Designing a minibinder for the GOLD domain of endoplasmic reticulum vesicle protein 25

The starting design is an 88-residue minibinder against the GOLD domain of endoplasmic reticulum vesicle protein 25 from Neurospora crassa. All structures and binding effects here come from computation rather than measurement.

Target sequence: RRCIRNFVNKDTLVVVTATLDGYKGDGMNVNMHISDSHGNEYGKAKDIAGEQRIVFTSHHDAAFDVCFENYLTGSKYVENPRRHVELDIDI

Starting design: MRFHYFITIDLDNGDDDTFEANAPAEKIESVEEAIEAAREVLADDPDAEDLVEEEEKAFRKLFKKYPDEPKTIIIYNENDEPHVFRYR

Structure prediction before any mutation:
Amino acid sequence: RRCIRNFVNKDTLVVVTATLDGYKGDGMNVNMHISDSHGNEYGKAKDIAGEQRIVFTSHHDAAFDVCFENYLTGSKYVENPRRHVELDIDI
Amino acid sequence: MRFHYFITIDLDNGDDDTFEANAPAEKIESVEEAIEAAREVLADDPDAEDLVEEEEKAFRKLFKKYPDEPKTIIIYNENDEPHVFRYR
């Protein structure tokens, strides 16, 4: 699991946009999850491809993590099993 | 405030890796420097030539989309060690 950690002040709107290469059914599932240091969960998206956007407001001064996980589906052979993510975080 | 990251997600191995937004980074000034950085980071990977070709395609797309905005590029070597590069 690979995460990018940012900090947000209380009562701040955060817009997270992830853009992935590949496509659904290409042999890999990528999952995305956003949580903060207080244990709040701001979104989960399973088996994503292309653009995913999650918007939340933090009610605390907190660190938050945007995390990604990549799994083989086993449905086809994947030679170099990697997914590139462009991550845009607007705070 | 707006942050642009480029990160590669390999198959999950049960390890957690968290990149801190304020971590130190090496400066790069162009997409060509980003590609050379990838070549250096991936040099000892047995699939280096194919991996660098994939990174070049991705980086050229990223720099075309956001030509003048700051970017943080995170490249992992064959030992899952992150190397961080920042444009502007």

The binder's first strand pairs backbone to backbone with the target strand running from R83 to I91, and its second strand pairs with target R1 to R5. Binder Y5, I7 and I9 rest against hydrophobic target residues, including I4, F68, L87 and I89. The loop between the strands reaches target N70 to L72, while the binder's second helix lies over target R82, H84 and E86.

True or false: the I7M mutant is predicted to bind less tightly than the starting design.

Result: False; predicted binding is roughly equal. Methionine keeps this first-strand position's contact with target I4 and its backbone hydrogen bond to V85. It also reaches target F68, to no evident benefit, and isoleucine stays.

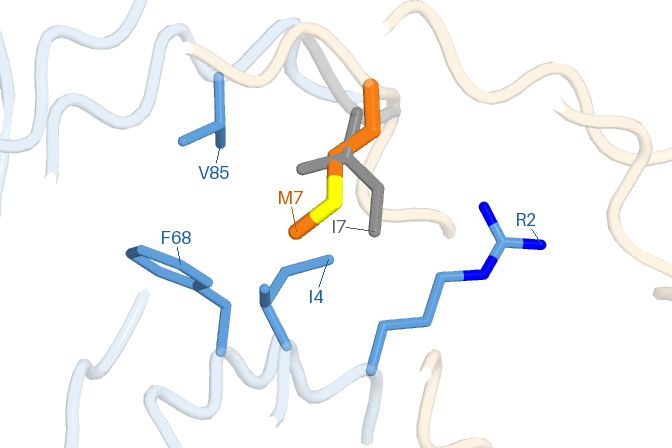
I7M, with the old side chain in gray, the new one in orange, and target R2, I4, F68 and V85 in blue. The close-ups each come from a single predicted structure, whose polar contacts are dashed; the text follows the consensus of the predictions, so the two can differ.

What's the likely effect of D17E, in the second strand?

Result: A predicted loss in binding. The longer glutamate forms a salt bridge with target R2, but binder D10 stops packing against that arginine and loses its salt bridge to target R82. The new pairing may cost more in nearby disruption than it brings.

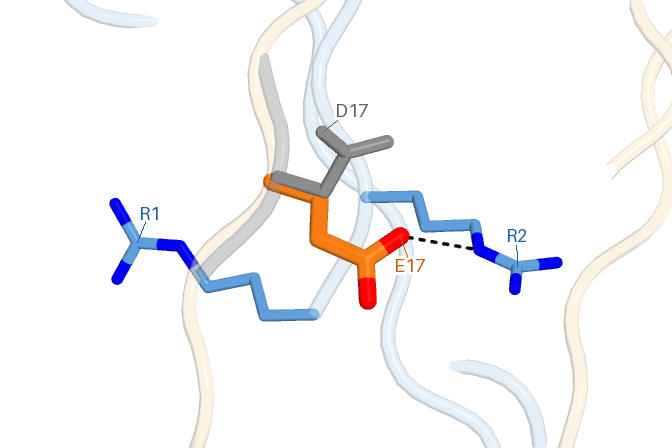
D17E beside target R1 and R2.

Is predicted binding diminished in the Y5F mutant?

Result: Yes, it is computed to be weaker. Phenylalanine still lies against target I4, L87 and I89, but without the hydroxyl it neither touches nor hydrogen-bonds to target N6. The smaller, wholly nonpolar side chain may fit this site less completely.

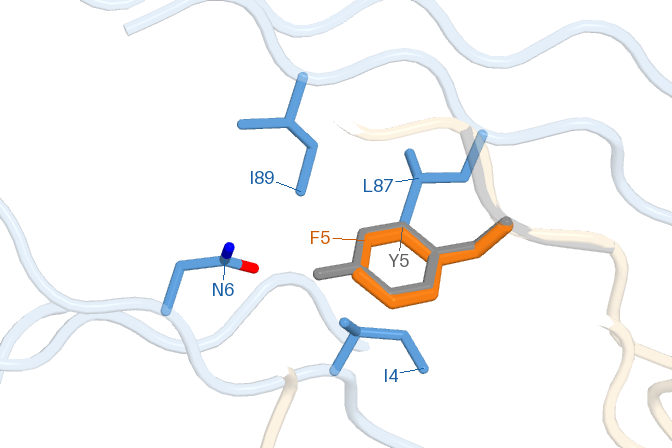
Y5F among target I4, N6, L87 and I89.

True or false: E54S, in the second helix, loosens predicted binding.

Result: False; the modelled binding is about the same. The glutamate only grazes target N80, R82 and H84, and serine just brushes H84, so there seems little to lose. The starting design remains the best design so far.

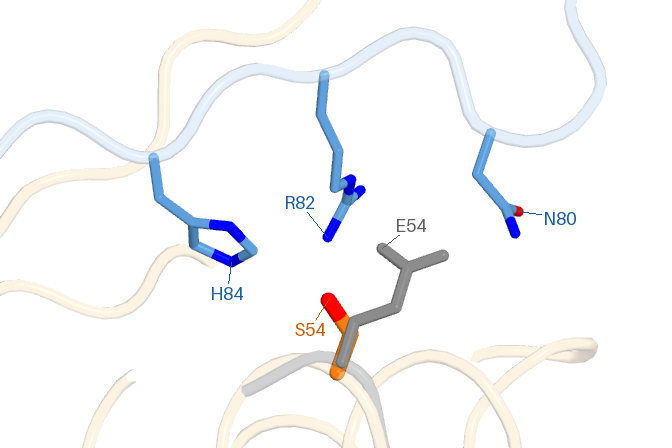
E54S near target N80, R82 and H84.

What's the likely effect of Y5Q + T18Y + A21Q?

Result: A large loss in predicted binding. Binder Q5 keeps its backbone bond to target L87 but gives up all of tyrosine's side-chain contacts. Binder Y18 trades contact with target R5 for contact with D65 and a hydrogen bond to R1, while binder Q21 touches the same residues as alanine. Removing the ring at position 5 is a plausible cause, though the three effects cannot be separated.

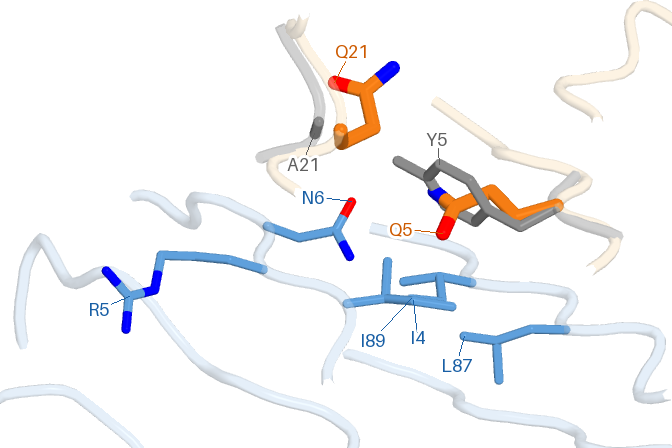
Y5Q and A21Q with target I4, R5, N6, L87 and I89.

Is binding expected to diminish with M1I + I7V + D15Y?

Result: Yes, predicted binding falls. The three positions keep their backbone bonds to target I91, V85 and R1, respectively, and valine still meets target I4. Binder F19 loses its own contact with that isoleucine, which could mean looser packing, but the contacts single out no one mutation.

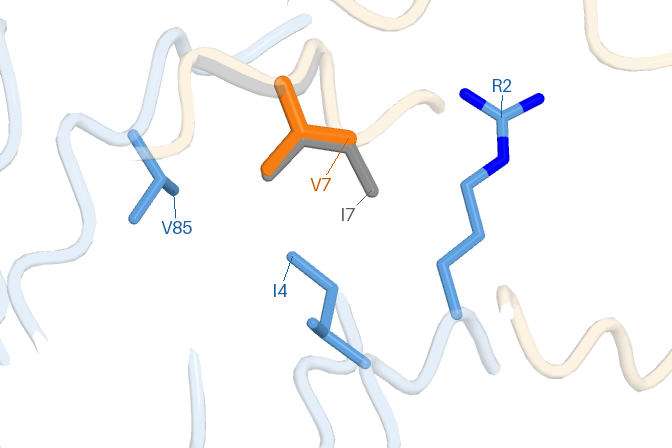
I7V with target R2, I4 and V85.

True or false: the M1G mutant is predicted to bind less tightly than the best design so far.

Result: False; it is predicted to bind slightly more tightly. The binder's first residue holds target I91 through a backbone hydrogen bond, which glycine also makes. That suggests why methionine is dispensable but leaves the small gain unexplained. M1G is carried forward.

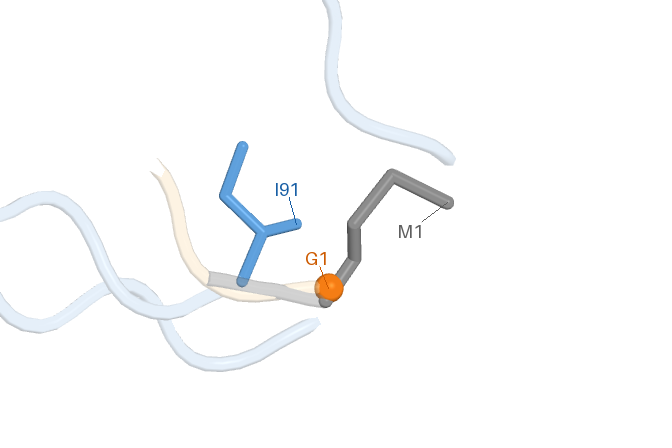
M1G opposite target I91.

What's the likely effect of F3A, in the first strand?

Result: Likely no real change in modelled binding. Alanine loses the ring's contact with target I91 and keeps the backbone bond to I89. At this end of the strand, backbone pairing appears to matter more than side-chain bulk. Phenylalanine is retained.

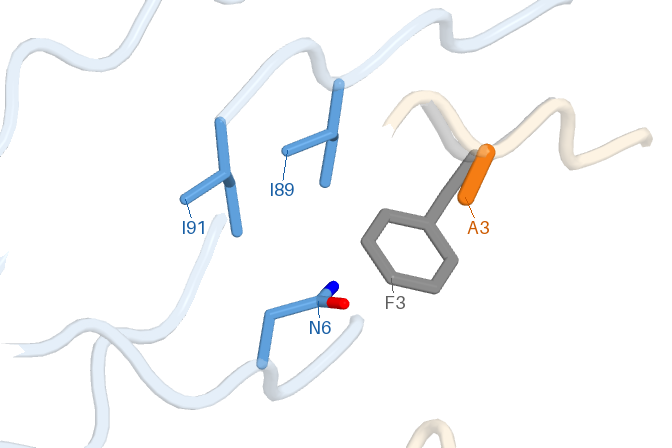
F3A near target N6, I89 and I91.

Is predicted binding diminished in the I9E mutant?

Result: Probably, though the prediction is uncertain. At the end of the first strand, isoleucine sits against target R2, F68 and E69, with backbone bonds to N70 and R83. Glutamate meets target L72 and P81 instead, and the binder shifts so that its G1 pairs with target I89 in place of I91. A charge may be unwelcome in this partly hydrophobic site.

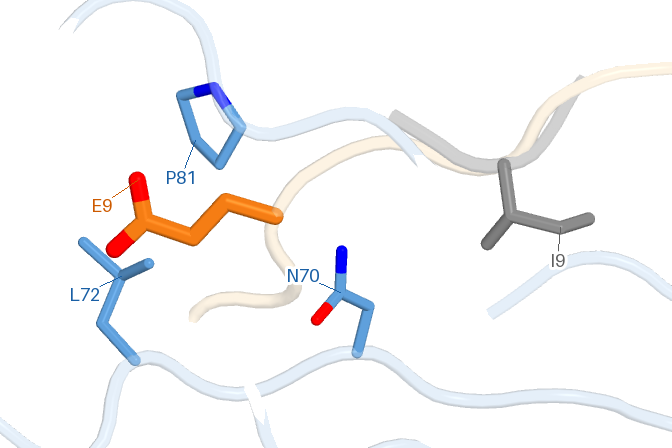
I9E with target N70, L72 and P81, the old binder laid onto the new pose.

True or false: I9D weakens predicted binding relative to the best design so far.

Result: True, it is computed to bind far less tightly. Aspartate also moves to target L72 and P81, making a backbone bond to the latter, and the strand pairing slips in the same way. Both acids displace the binder, which suggests that isoleucine helps hold the strand in register.

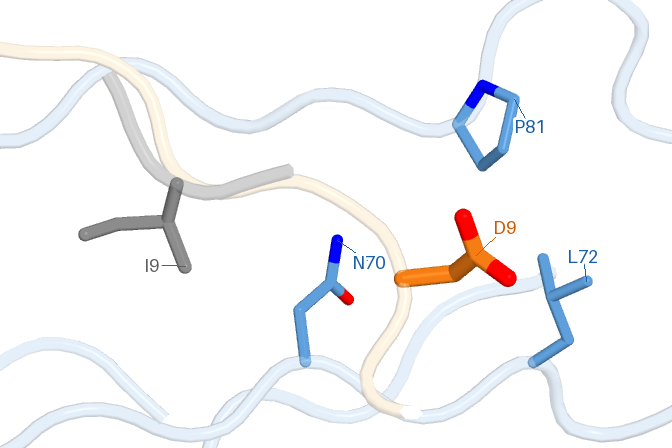
I9D with target N70, L72 and P81, the old binder overlaid on the new pose.

What's the likely effect of H4F, in the first strand?

Result: Little change is predicted. Histidine rests on target D88, and phenylalanine spans both D88 and E86. Other contacts come and go along the binder's strands, with no net advantage, so the mutation is not kept.

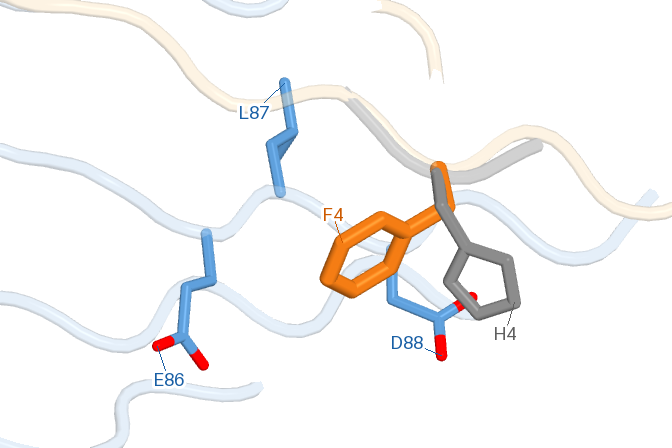
H4F beside target E86, L87 and D88.

Is predicted binding diminished in the H4I mutant?

Result: No; it is computed to be enhanced. Isoleucine touches target D88 just as histidine does, and binder K65 gains a hydrogen bond to target T19. The local contacts do not explain the gain. One possibility is that isoleucine, which unlike histidine or phenylalanine branches next to the backbone, steadies the strand. H4I joins M1G in the best design so far.

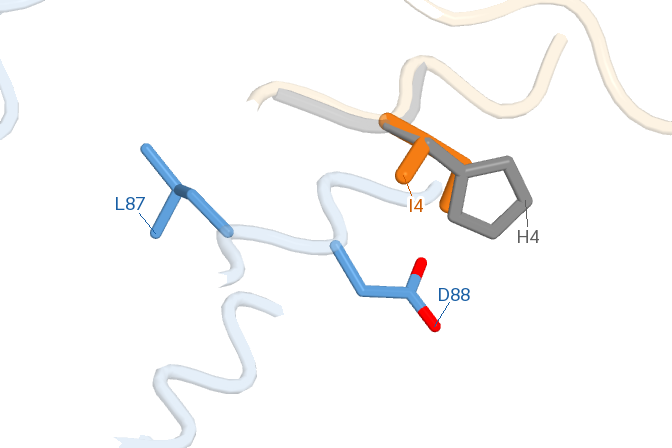
H4I beside target L87 and D88.

True or false: the D10P + D17V + F19V mutant is predicted to bind less tightly than the best design so far.

Result: False; its predicted binding is slightly tighter. In the binder's loop, P10 gives up aspartate's salt bridge to target R2 but lies against both R2 and R82. In the second strand, V17 adds contact with target R2 and V19 loses contact with target I4, while both keep their backbone pairing. Proline may stiffen the loop and the valines may favor a strand, but none can be credited alone. All three are carried forward.

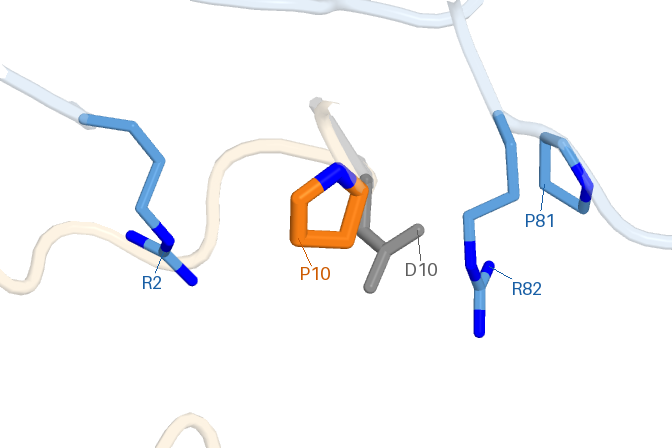
D10P with target R2, P81 and R82.

What's the likely effect of E40A, in the first helix?

Result: Likely no real change in computed binding. Neither glutamate nor alanine makes lasting contact with the target, which is presumably why the swap matters so little. Glutamate stays.

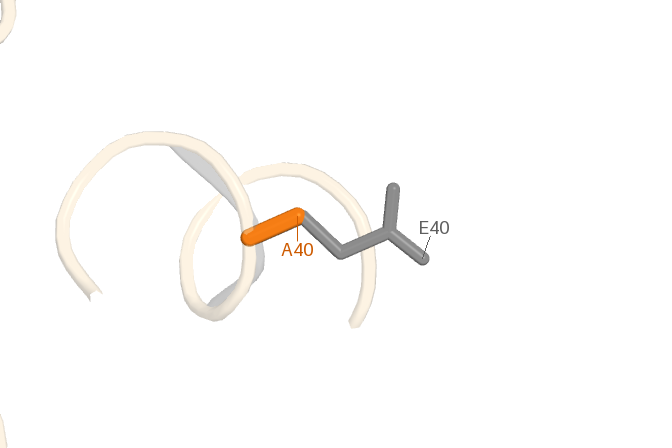
E40A, with no target residue close enough to be drawn.

Is binding expected to diminish in the Y5W mutant?

Result: No, predicted binding holds about level. Tryptophan covers target I4, L87 and I89 but lacks tyrosine's hydrogen bond to N6. That bond therefore seems dispensable here, perhaps because the larger ring compensates in a way that phenylalanine cannot. Tyrosine is retained.

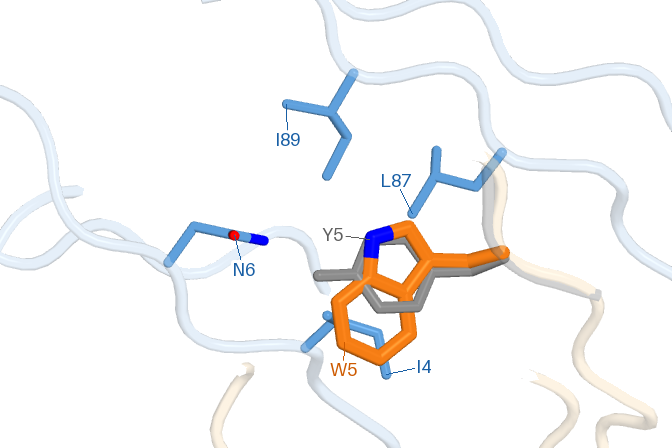
Y5W among target I4, N6, L87 and I89.

True or false: G1V loosens predicted binding.

Result: False; the two designs are predicted to bind about equally. Valine makes the same backbone bond to target I91 and adds no side-chain contact, so it seems to offer nothing extra. Glycine stays.

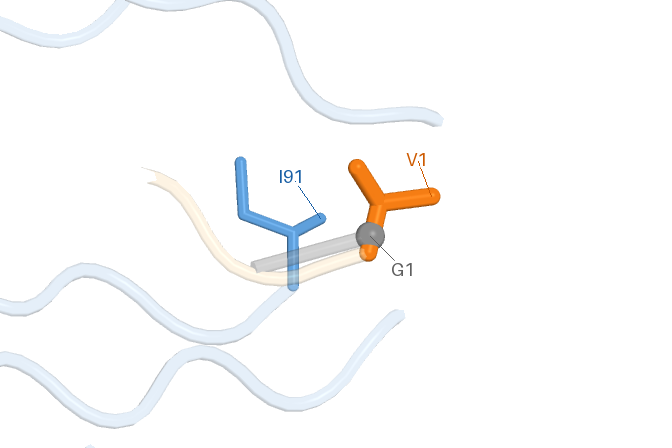
G1V opposite target I91.

The best design overall carries M1G + H4I + D10P + D17V + F19V. It is predicted to bind far better than the starting design, and its interface is modelled with confidence.

Final design: GRFIYFITIPLDNGDDVTVEANAPAEKIESVEEAIEAAREVLADDPDAEDLVEEEEKAFRKLFKKYPDEPKTIIIYNENDEPHVFRYR

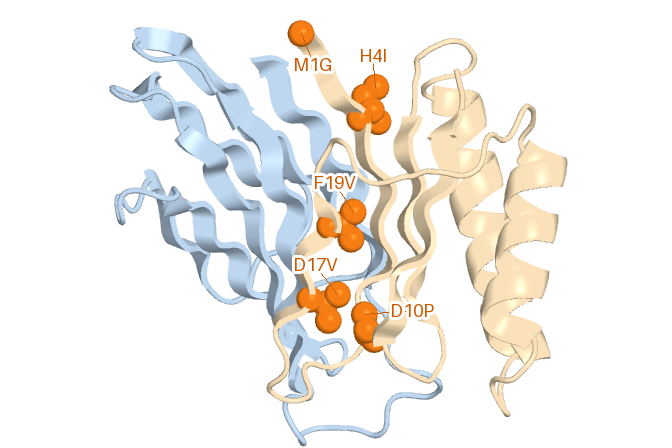
The whole final complex, with the target in pale blue, the binder in pale orange, and side chains that differ from the start as orange spheres.

What does this target want from a binder?

The predictions favor two strands held in register, one paired with target R83 to I91 and the other with target R1 to R5. Binder position 5 does best with a large aromatic, tyrosine or tryptophan, over target I4, L87 and I89. Position 9 favors hydrophobic isoleucine beside target F68, and position 7 accepts isoleucine or methionine. Binder L11 and D12 meet the target around N70 and Y71, and salt bridges join binder R2, K65 and D80 to target D88, E86 and R2, respectively, though no mutant tests these.

The predictions also favor isoleucine at binder position 4 and, slightly, glycine over methionine at 1 and the combination of proline at 10 with valines at 17 and 19. Positions 3, 40 and 54 tolerate smaller side chains. The changes to avoid are an acid at 9, especially aspartate, phenylalanine at 5, glutamate at 17, and the combinations Y5Q + T18Y + A21Q and M1I + I7V + D15Y. An added contact or salt bridge does not by itself promise better predicted binding.